# Designing a minibinder against a Microvirga response regulator

The starting design is a 73-residue minibinder that lays its first and third helices against a DNA-binding NtrC family response regulator from Microvirga.

Target sequence: MTVLVVEDQILVRIFAADFLEDAGFKVFEAAKADEALTALQARPDIQAIVTDVEMPGSMNGFELARAVHEQWPGVQVIVTSGRKHPGLEELPDAIPFLAKPYMPETVVNLIRQMATPQVVEAPASVGFA

Starting design: SYGANDGKYLSIATLREILETLARKYARTDPRRHAQVQDLRRRFAVAERTGDDEELMRINDEAQAIVLDARAD

Co-folded model of the target and the binder:
Amino acid sequence: MTVLVVEDQILVRIFAADFLEDAGFKVFEAAKADEALTALQARPDIQAIVTDVEMPGSMNGFELARAVHEQWPGVQVIVTSGRKHPGLEELPDAIPFLAKPYMPETVVNLIRQMATPQVVEAPASVGFA
Amino acid sequence: SYGANDGKYLSIATLREILETLARKYARTDPRRHAQVQDLRRRFAVAERTGDDEELMRINDEAQAIVLDARAD
């Protein structure tokens, strides 16, 4: 499973990427939302995204999560933040939110749970479900 | 203060978790970086207990440097 980590703080980003790699994920990284969108456009194998809310640039993590949910509906989205945000209720219910600090295992388990419902079947179109 | 997240520095709880995870990661794979992280963990325990925010900032910066150096090779 391929995961994109979106986080502007390099230590947090590398920590998350290394932890996910140790859990068996293929990991790409982005420091900002526009980098994340470029990666999603270039890499159709990305199946999940973990994004921080507070990021510099043209788009924050809420805006990124909504754009991904709308434009790549097959990509699972998790939002993380170090503080409570008034916009949380505007996220689609399918987008979980994790307050920092979070346990690394919580992120791994959440990604695996979000990916599980579709995995045991043959490719959906080919599997003739 | 240092305990704030999302600014330049991690929360104390997040930094603690990262240092523990890095120590475990390097223990079998990278003895040199393991020793560096163990030094940071010893300093972290003191800095947390004494409220030494300047030292917590230095530890954060040094942990970042260790991880960046590891990625360069």

Binder Leu10, Ile18, Ala63, Gln64 and Val67 gather around target Leu11, part of a hydrophobic helical patch with target Ile10, Val12, Ile14 and Phe15. Salt bridges join binder Lys25 to target Asp22, and binder Arg71 to target Asp18 and Glu29. All structures and outcomes here are computed predictions, plausible but untested by experiment. Every edit is made on the binder.

## The third helix and the N-terminal loop

What happens with Gly7 to Ser and Arg71 to Leu?

Prediction: The pair is computed to be neutral and is not kept. Ser7 retains the backbone hydrogen bond to target Gln9 and adds contact with target Glu54. Leu71 gives up the arginine's salt bridges and moves from target Ile14 to Ile10. The binder shifts, and its Lys25 loses the bridge to target Asp22.

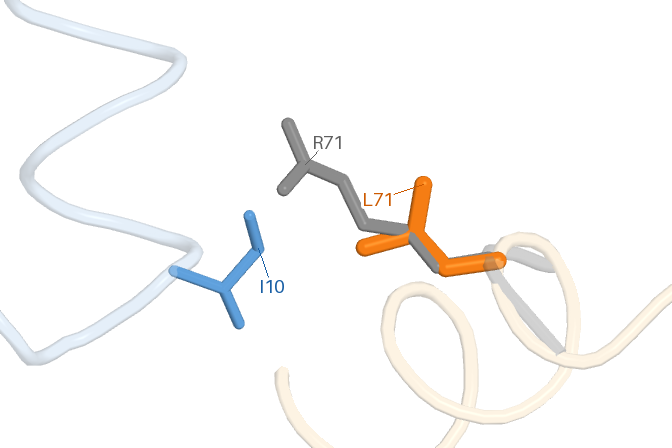
Arg71 to Leu near target Ile10, with the old binder laid onto the new pose, the old side chain gray, the new one orange and the target blue. Throughout, dashed lines are the polar contacts of just the one model drawn; the text counts only contacts that most of the models share.

How do Asp6 to Glu and Arg71 to Lys fare?

Prediction: They are computed to be neutral, so the starting design stays. Neither acid at loop position 6 engages the target steadily. Lys71 only grazes target Ile10, Ile14 and Glu29, and the binder shifts. The bridges from binder positions 25 and 71 again disappear, suggesting that they contribute little.

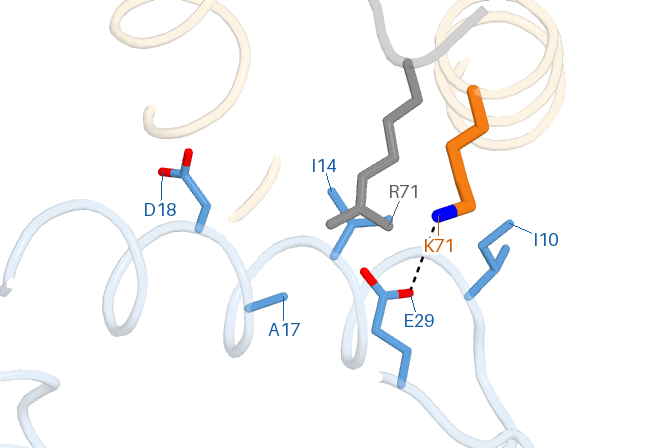
Arg71 to Lys, with target Ile10, Ile14, Asp18 and Glu29.

What does Leu68 to Trp do?

Prediction: The edit is computed to make little difference and is dropped. Contact moves from target Ile10 to Ile14, apparently an even hydrophobic trade.

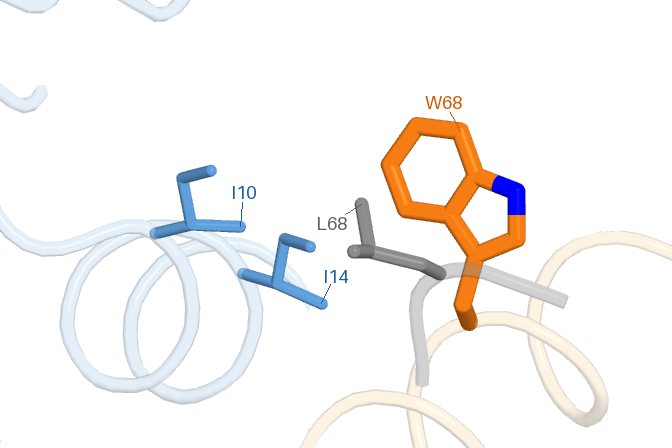
Leu68 to Trp beside target Ile10 and Ile14.

What about Val67 to Trp?

Prediction: This is computed to be unfavorable, and valine stays. Val67 rests against target Leu11 and Ile14, whereas the tryptophan design cannot be placed reliably. The ring may be too bulky, though there are no new contacts to confirm that.

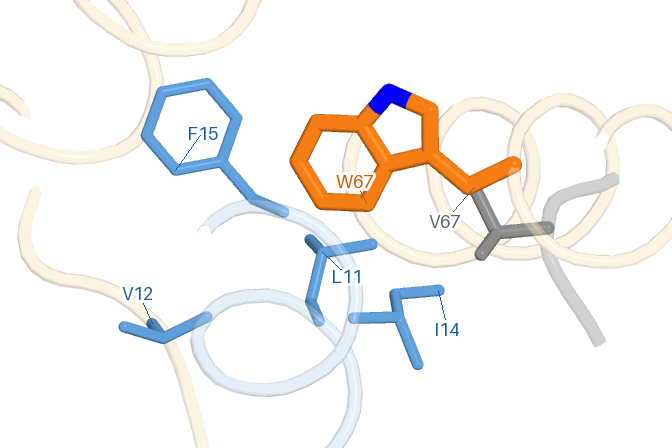
Val67 to Trp, with target Leu11, Val12, Ile14 and Phe15.

How does Gln64 to Val compare?

Prediction: It is computed to be neutral and is set aside. Both side chains lie against target Ile10 and Leu11, so simply removing the polar amide seems to offer little.

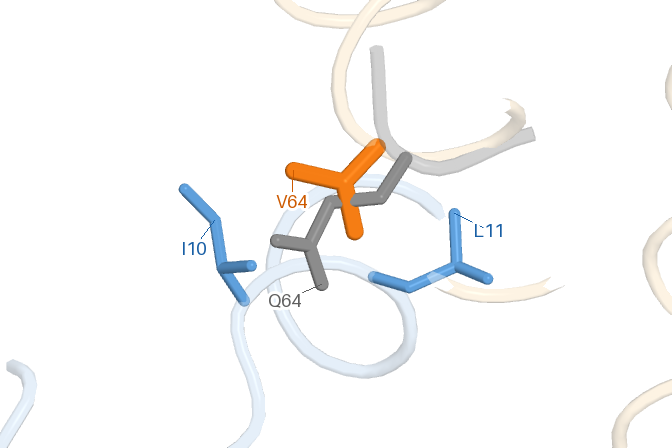
Gln64 to Val beside target Ile10 and Leu11.

## The first helix and the charged edge

What follows from Ile18 to Lys with Arg71 to Lys?

Prediction: The design is computed to be unfavorable and is discarded. Ile18 normally meets target Leu11 while Arg71 reaches the target's acids, but now no dependable pose emerges. Since Lys71 is tolerated in an earlier design, a charge at position 18, facing the hydrophobic patch, is the likelier cause.

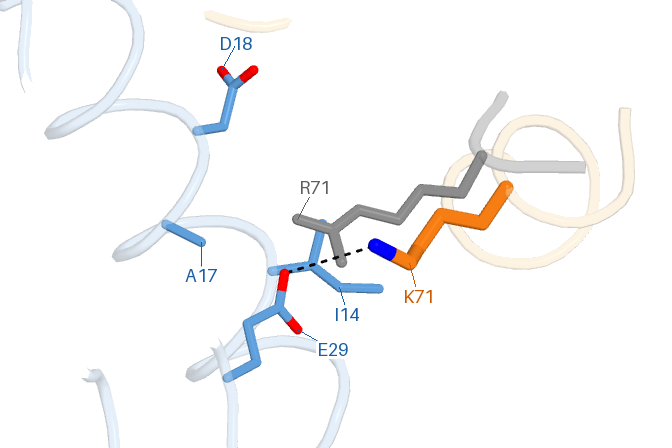
Arg71 to Lys, with target Ile14, Ala17, Asp18 and Glu29.

What happens with Gly7 to Glu and Ile18 to Phe?

Prediction: Together they are computed to be unfavorable, and neither is kept. Before the edits, Gly7 hydrogen-bonds to target Gln9 and Ile18 touches target Leu11. Afterward the binder's placement is uncertain, so contacts cannot show which edit matters.

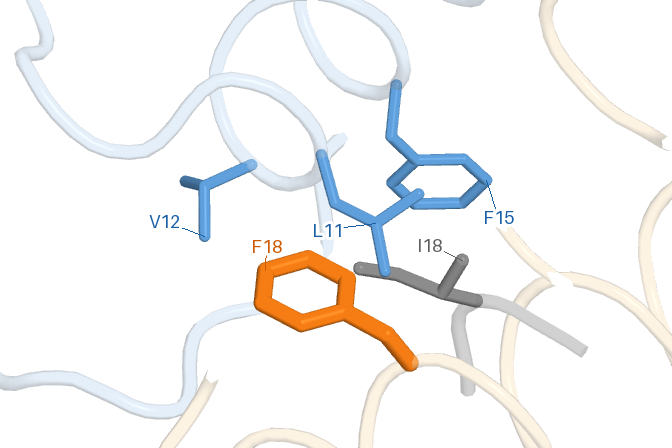
Ile18 to Phe, with target Leu11, Val12 and Phe15.

How do Ser11 to Ala and Lys25 to Ala fare?

Prediction: The result is computed to be neutral, leaving the starting design in place. Unlike the serine, Ala11 settles against target Pro101, while Ala25 loses target Asp18 and Asp22. The binder shifts, bringing its Thr14 and Glu17 onto target Phe15 in place of its Thr21. Gains and losses may cancel.

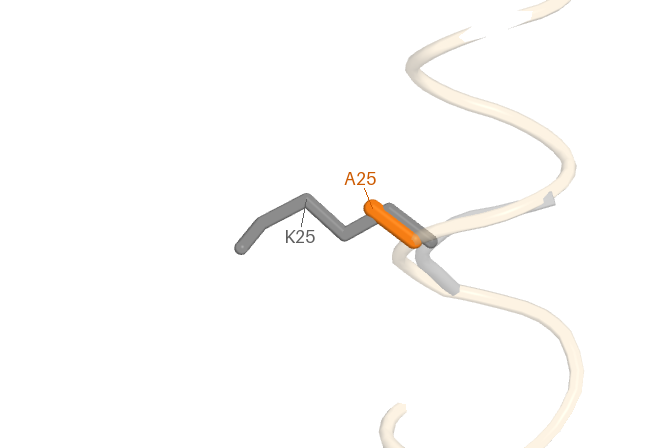
Lys25 to Ala, with the old binder laid onto the new pose and no target residue close enough to draw.

## Around target Leu11 and Pro101

What do Asn60 to Ser and Gln64 to Leu do?

Prediction: The pair is computed to be strongly favorable and becomes the best design so far. Position 60 still only brushes target Leu11, and Leu64 meets target Ile10 and Leu11 as glutamine does. Binder Thr21 gains target Phe19, while binder Leu10 leaves target Leu11. Leucine may suit this nonpolar surface better, but the contacts hardly explain so large a gain, and neither edit is tested alone.

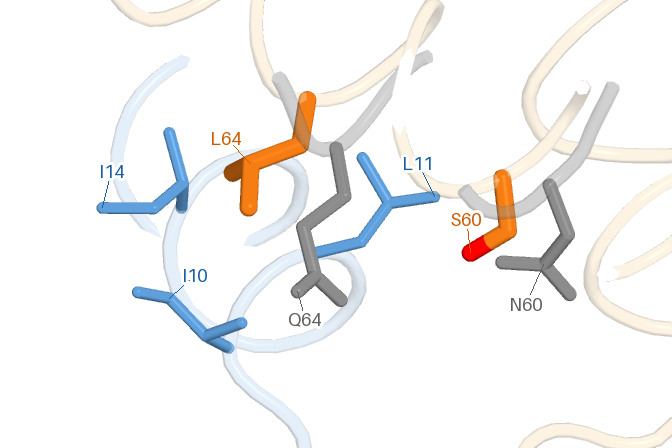
Gln64 to Leu and Asn60 to Ser, with target Ile10, Leu11 and Ile14.

What about Leu10 to Pro in the loop?

Prediction: Proline is computed to be favorable and is carried forward. In the best design so far, Leu10 touches target Gln9. Pro10 holds that contact and adds target Val12, and binder Lys8 gains a backbone hydrogen bond to target Gln9. Proline restricts the backbone, which may steady the loop in a useful shape.

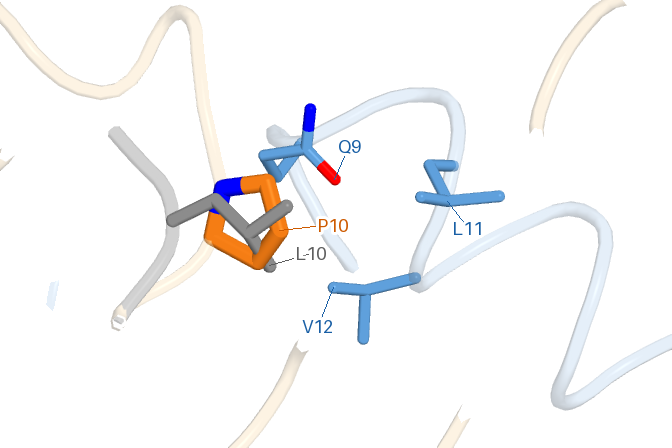
Leu10 to Pro, with target Gln9, Leu11 and Val12.

How does Glu17 to Ala compare?

Prediction: It is computed to be neutral and is not adopted. Glu17, on the first helix, skims target Pro101 through Pro104, while alanine sits against target Pro101. Removing the charge for this small contact seems insufficient to matter.

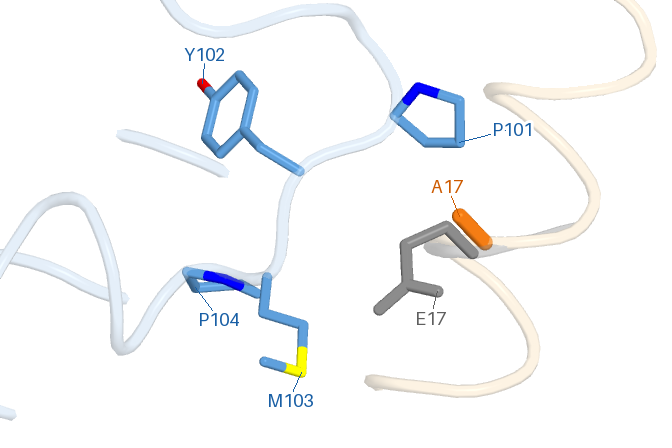
Glu17 to Ala, with target Pro101, Tyr102, Met103 and Pro104.

What follows from Ala63 to Glu with Leu64 to Phe?

Prediction: These edits are computed to be strongly unfavorable and are dropped. Ala63 fits against target Leu11, but Glu63 only grazes target Leu11 and Phe15. Phe64 adds target Ile14, while binder Ile18 loses target Leu11 and Val12. A carboxylate beside hydrophobic residues, a ring that wedges the surfaces apart, or both could be responsible.

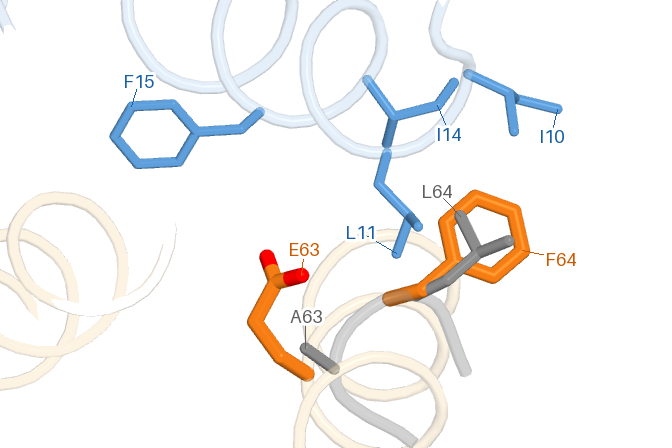
Leu64 to Phe and Ala63 to Glu, with target Ile10, Leu11, Ile14 and Phe15.

What happens with Glu17 to Leu and Val67 to Leu?

Prediction: The combination is computed to be favorable and becomes the best design so far. Leu17 turns glancing contact into packing with target Pro101 and Met103. Leu67 keeps target Ile14 and extends to target Phe15 and Asp18, and that aspartate switches its salt bridge from binder Arg71 to binder Lys25. Both leucines plausibly bury more nonpolar surface, though their contributions cannot be separated.

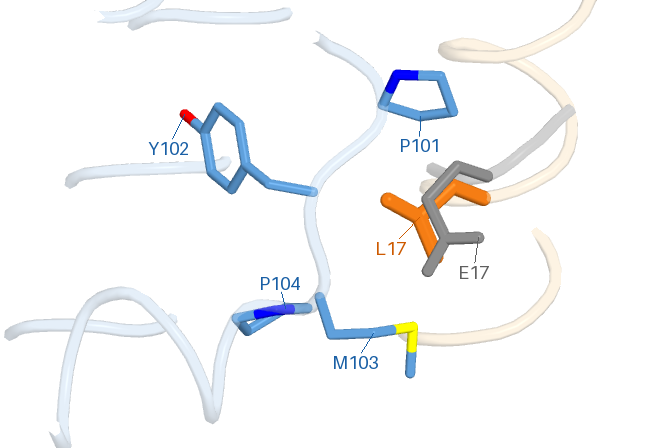
Glu17 to Leu, with target Pro101, Tyr102, Met103 and Pro104.

## From target Gln9 to Phe15

What does Leu64 to Ala do?

Prediction: The edit is computed to be neutral, and leucine stays. Alanine retains target Leu11 but loses target Ile10 and Ile14. Meanwhile, backbone hydrogen bonding to target Gln9 passes from binder Lys8 to binder Gly7 and Tyr9, which may compensate. This cautions against crediting the earlier large gain to Leu64 alone.

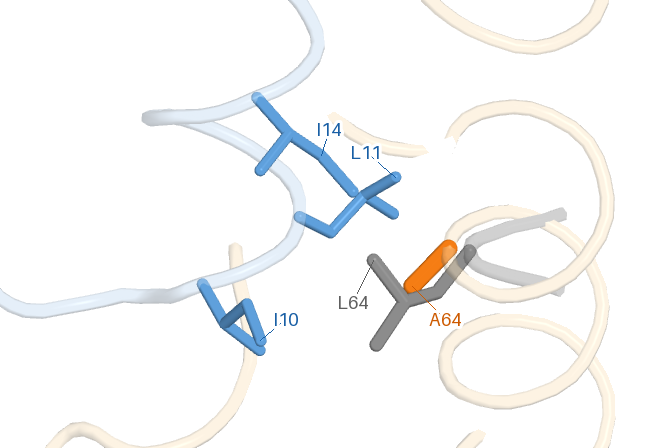
Leu64 to Ala, with target Ile10, Leu11 and Ile14.

How do Ala13 to Met and Leu22 to Phe fare?

Prediction: These first-helix edits are computed to be unfavorable and are not kept. Met13 touches target Pro101 just as alanine does. Phe22 keeps target Phe15 and adds target Asp18, but binder Leu67 loses both, and binder Leu64 loses target Ile14. The ring may crowd out the third helix, although methionine could share the blame.

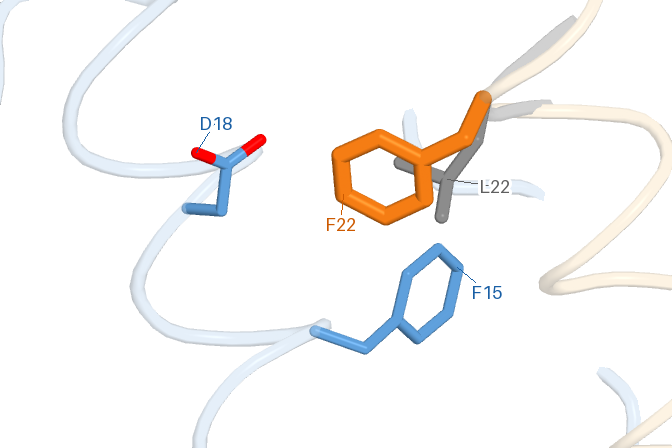
Leu22 to Phe beside target Phe15 and Asp18.

What about Lys8 to Tyr?

Prediction: Tyrosine is computed to be neutral, so lysine remains. Tyr8 leans on target Ile10, while the backbone hydrogen bonding to target Gln9 moves to binder Gly7 and Tyr9. The loop appears to have comparable ways of holding that glutamine.

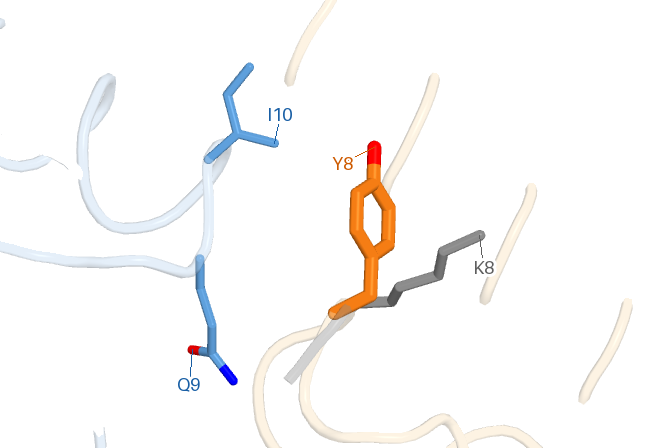
Lys8 to Tyr beside target Gln9 and Ile10.

What do Gly7 to Glu and Ile18 to Phe do in the best design so far?

Prediction: The pair is again computed to be unfavorable and is dropped. Position 7 has only faint contact with target Gln9 either way. Phe18 keeps the isoleucine's contacts with target Leu11 and Phe15 and adds target Val12. The contacts do not explain the decline; crowding by the ring or loss of glycine's flexibility are both possible.

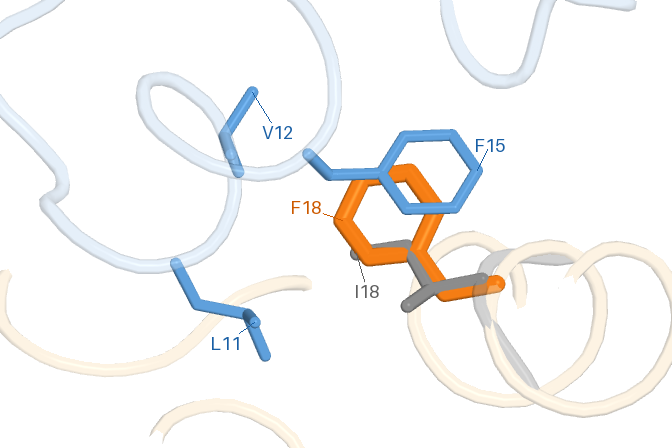
Ile18 to Phe, with target Leu11, Val12 and Phe15.

## The whole interface

The best design overall carries Leu10 to Pro, Glu17 to Leu, Asn60 to Ser, Gln64 to Leu and Val67 to Leu. Together these edits are computed to be strongly favorable relative to the start, with a confidently modelled interface.

Final design: SYGANDGKYPSIATLRLILETLARKYARTDPRRHAQVQDLRRRFAVAERTGDDEELMRISDEALAILLDARAD

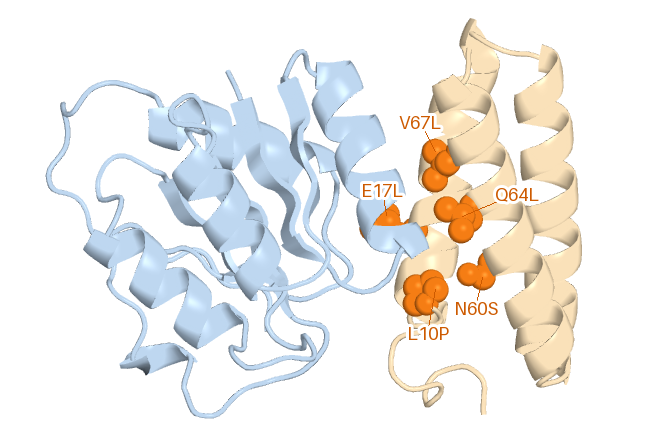
The final complex, with the target pale blue, the binder pale orange and the side chains that differ from the start as orange spheres.

The predictions favor an aliphatic surface over target Ile10, Leu11, Ile14 and Phe15, supplied by binder Ile18, Leu22, Ala63, Leu64, Leu67 and Leu68, with Thr21 alongside. Binder Leu64 is favored together with Ser60, though alanine is later tolerated at 64. Binder Leu67 is favored together with Leu17, which extends the interface to target Pro101 and Met103 beside the binder's small Ala13. In the loop, the predictions favor proline at position 10, with nearby backbone hydrogen-bonded to target Gln9.

Binder Lys25 and Arg71 complement the target's acidic edge, but their salt bridges appear dispensable in the starting design. The predictions disfavor tryptophan at 67. Less certainly, because these edits come in pairs, they disfavor charge at 18 or 63 and phenylalanine at 18, 22 or 64. Overall, they favor small to medium nonpolar side chains over the hydrophobic patch, with charges kept at the rim.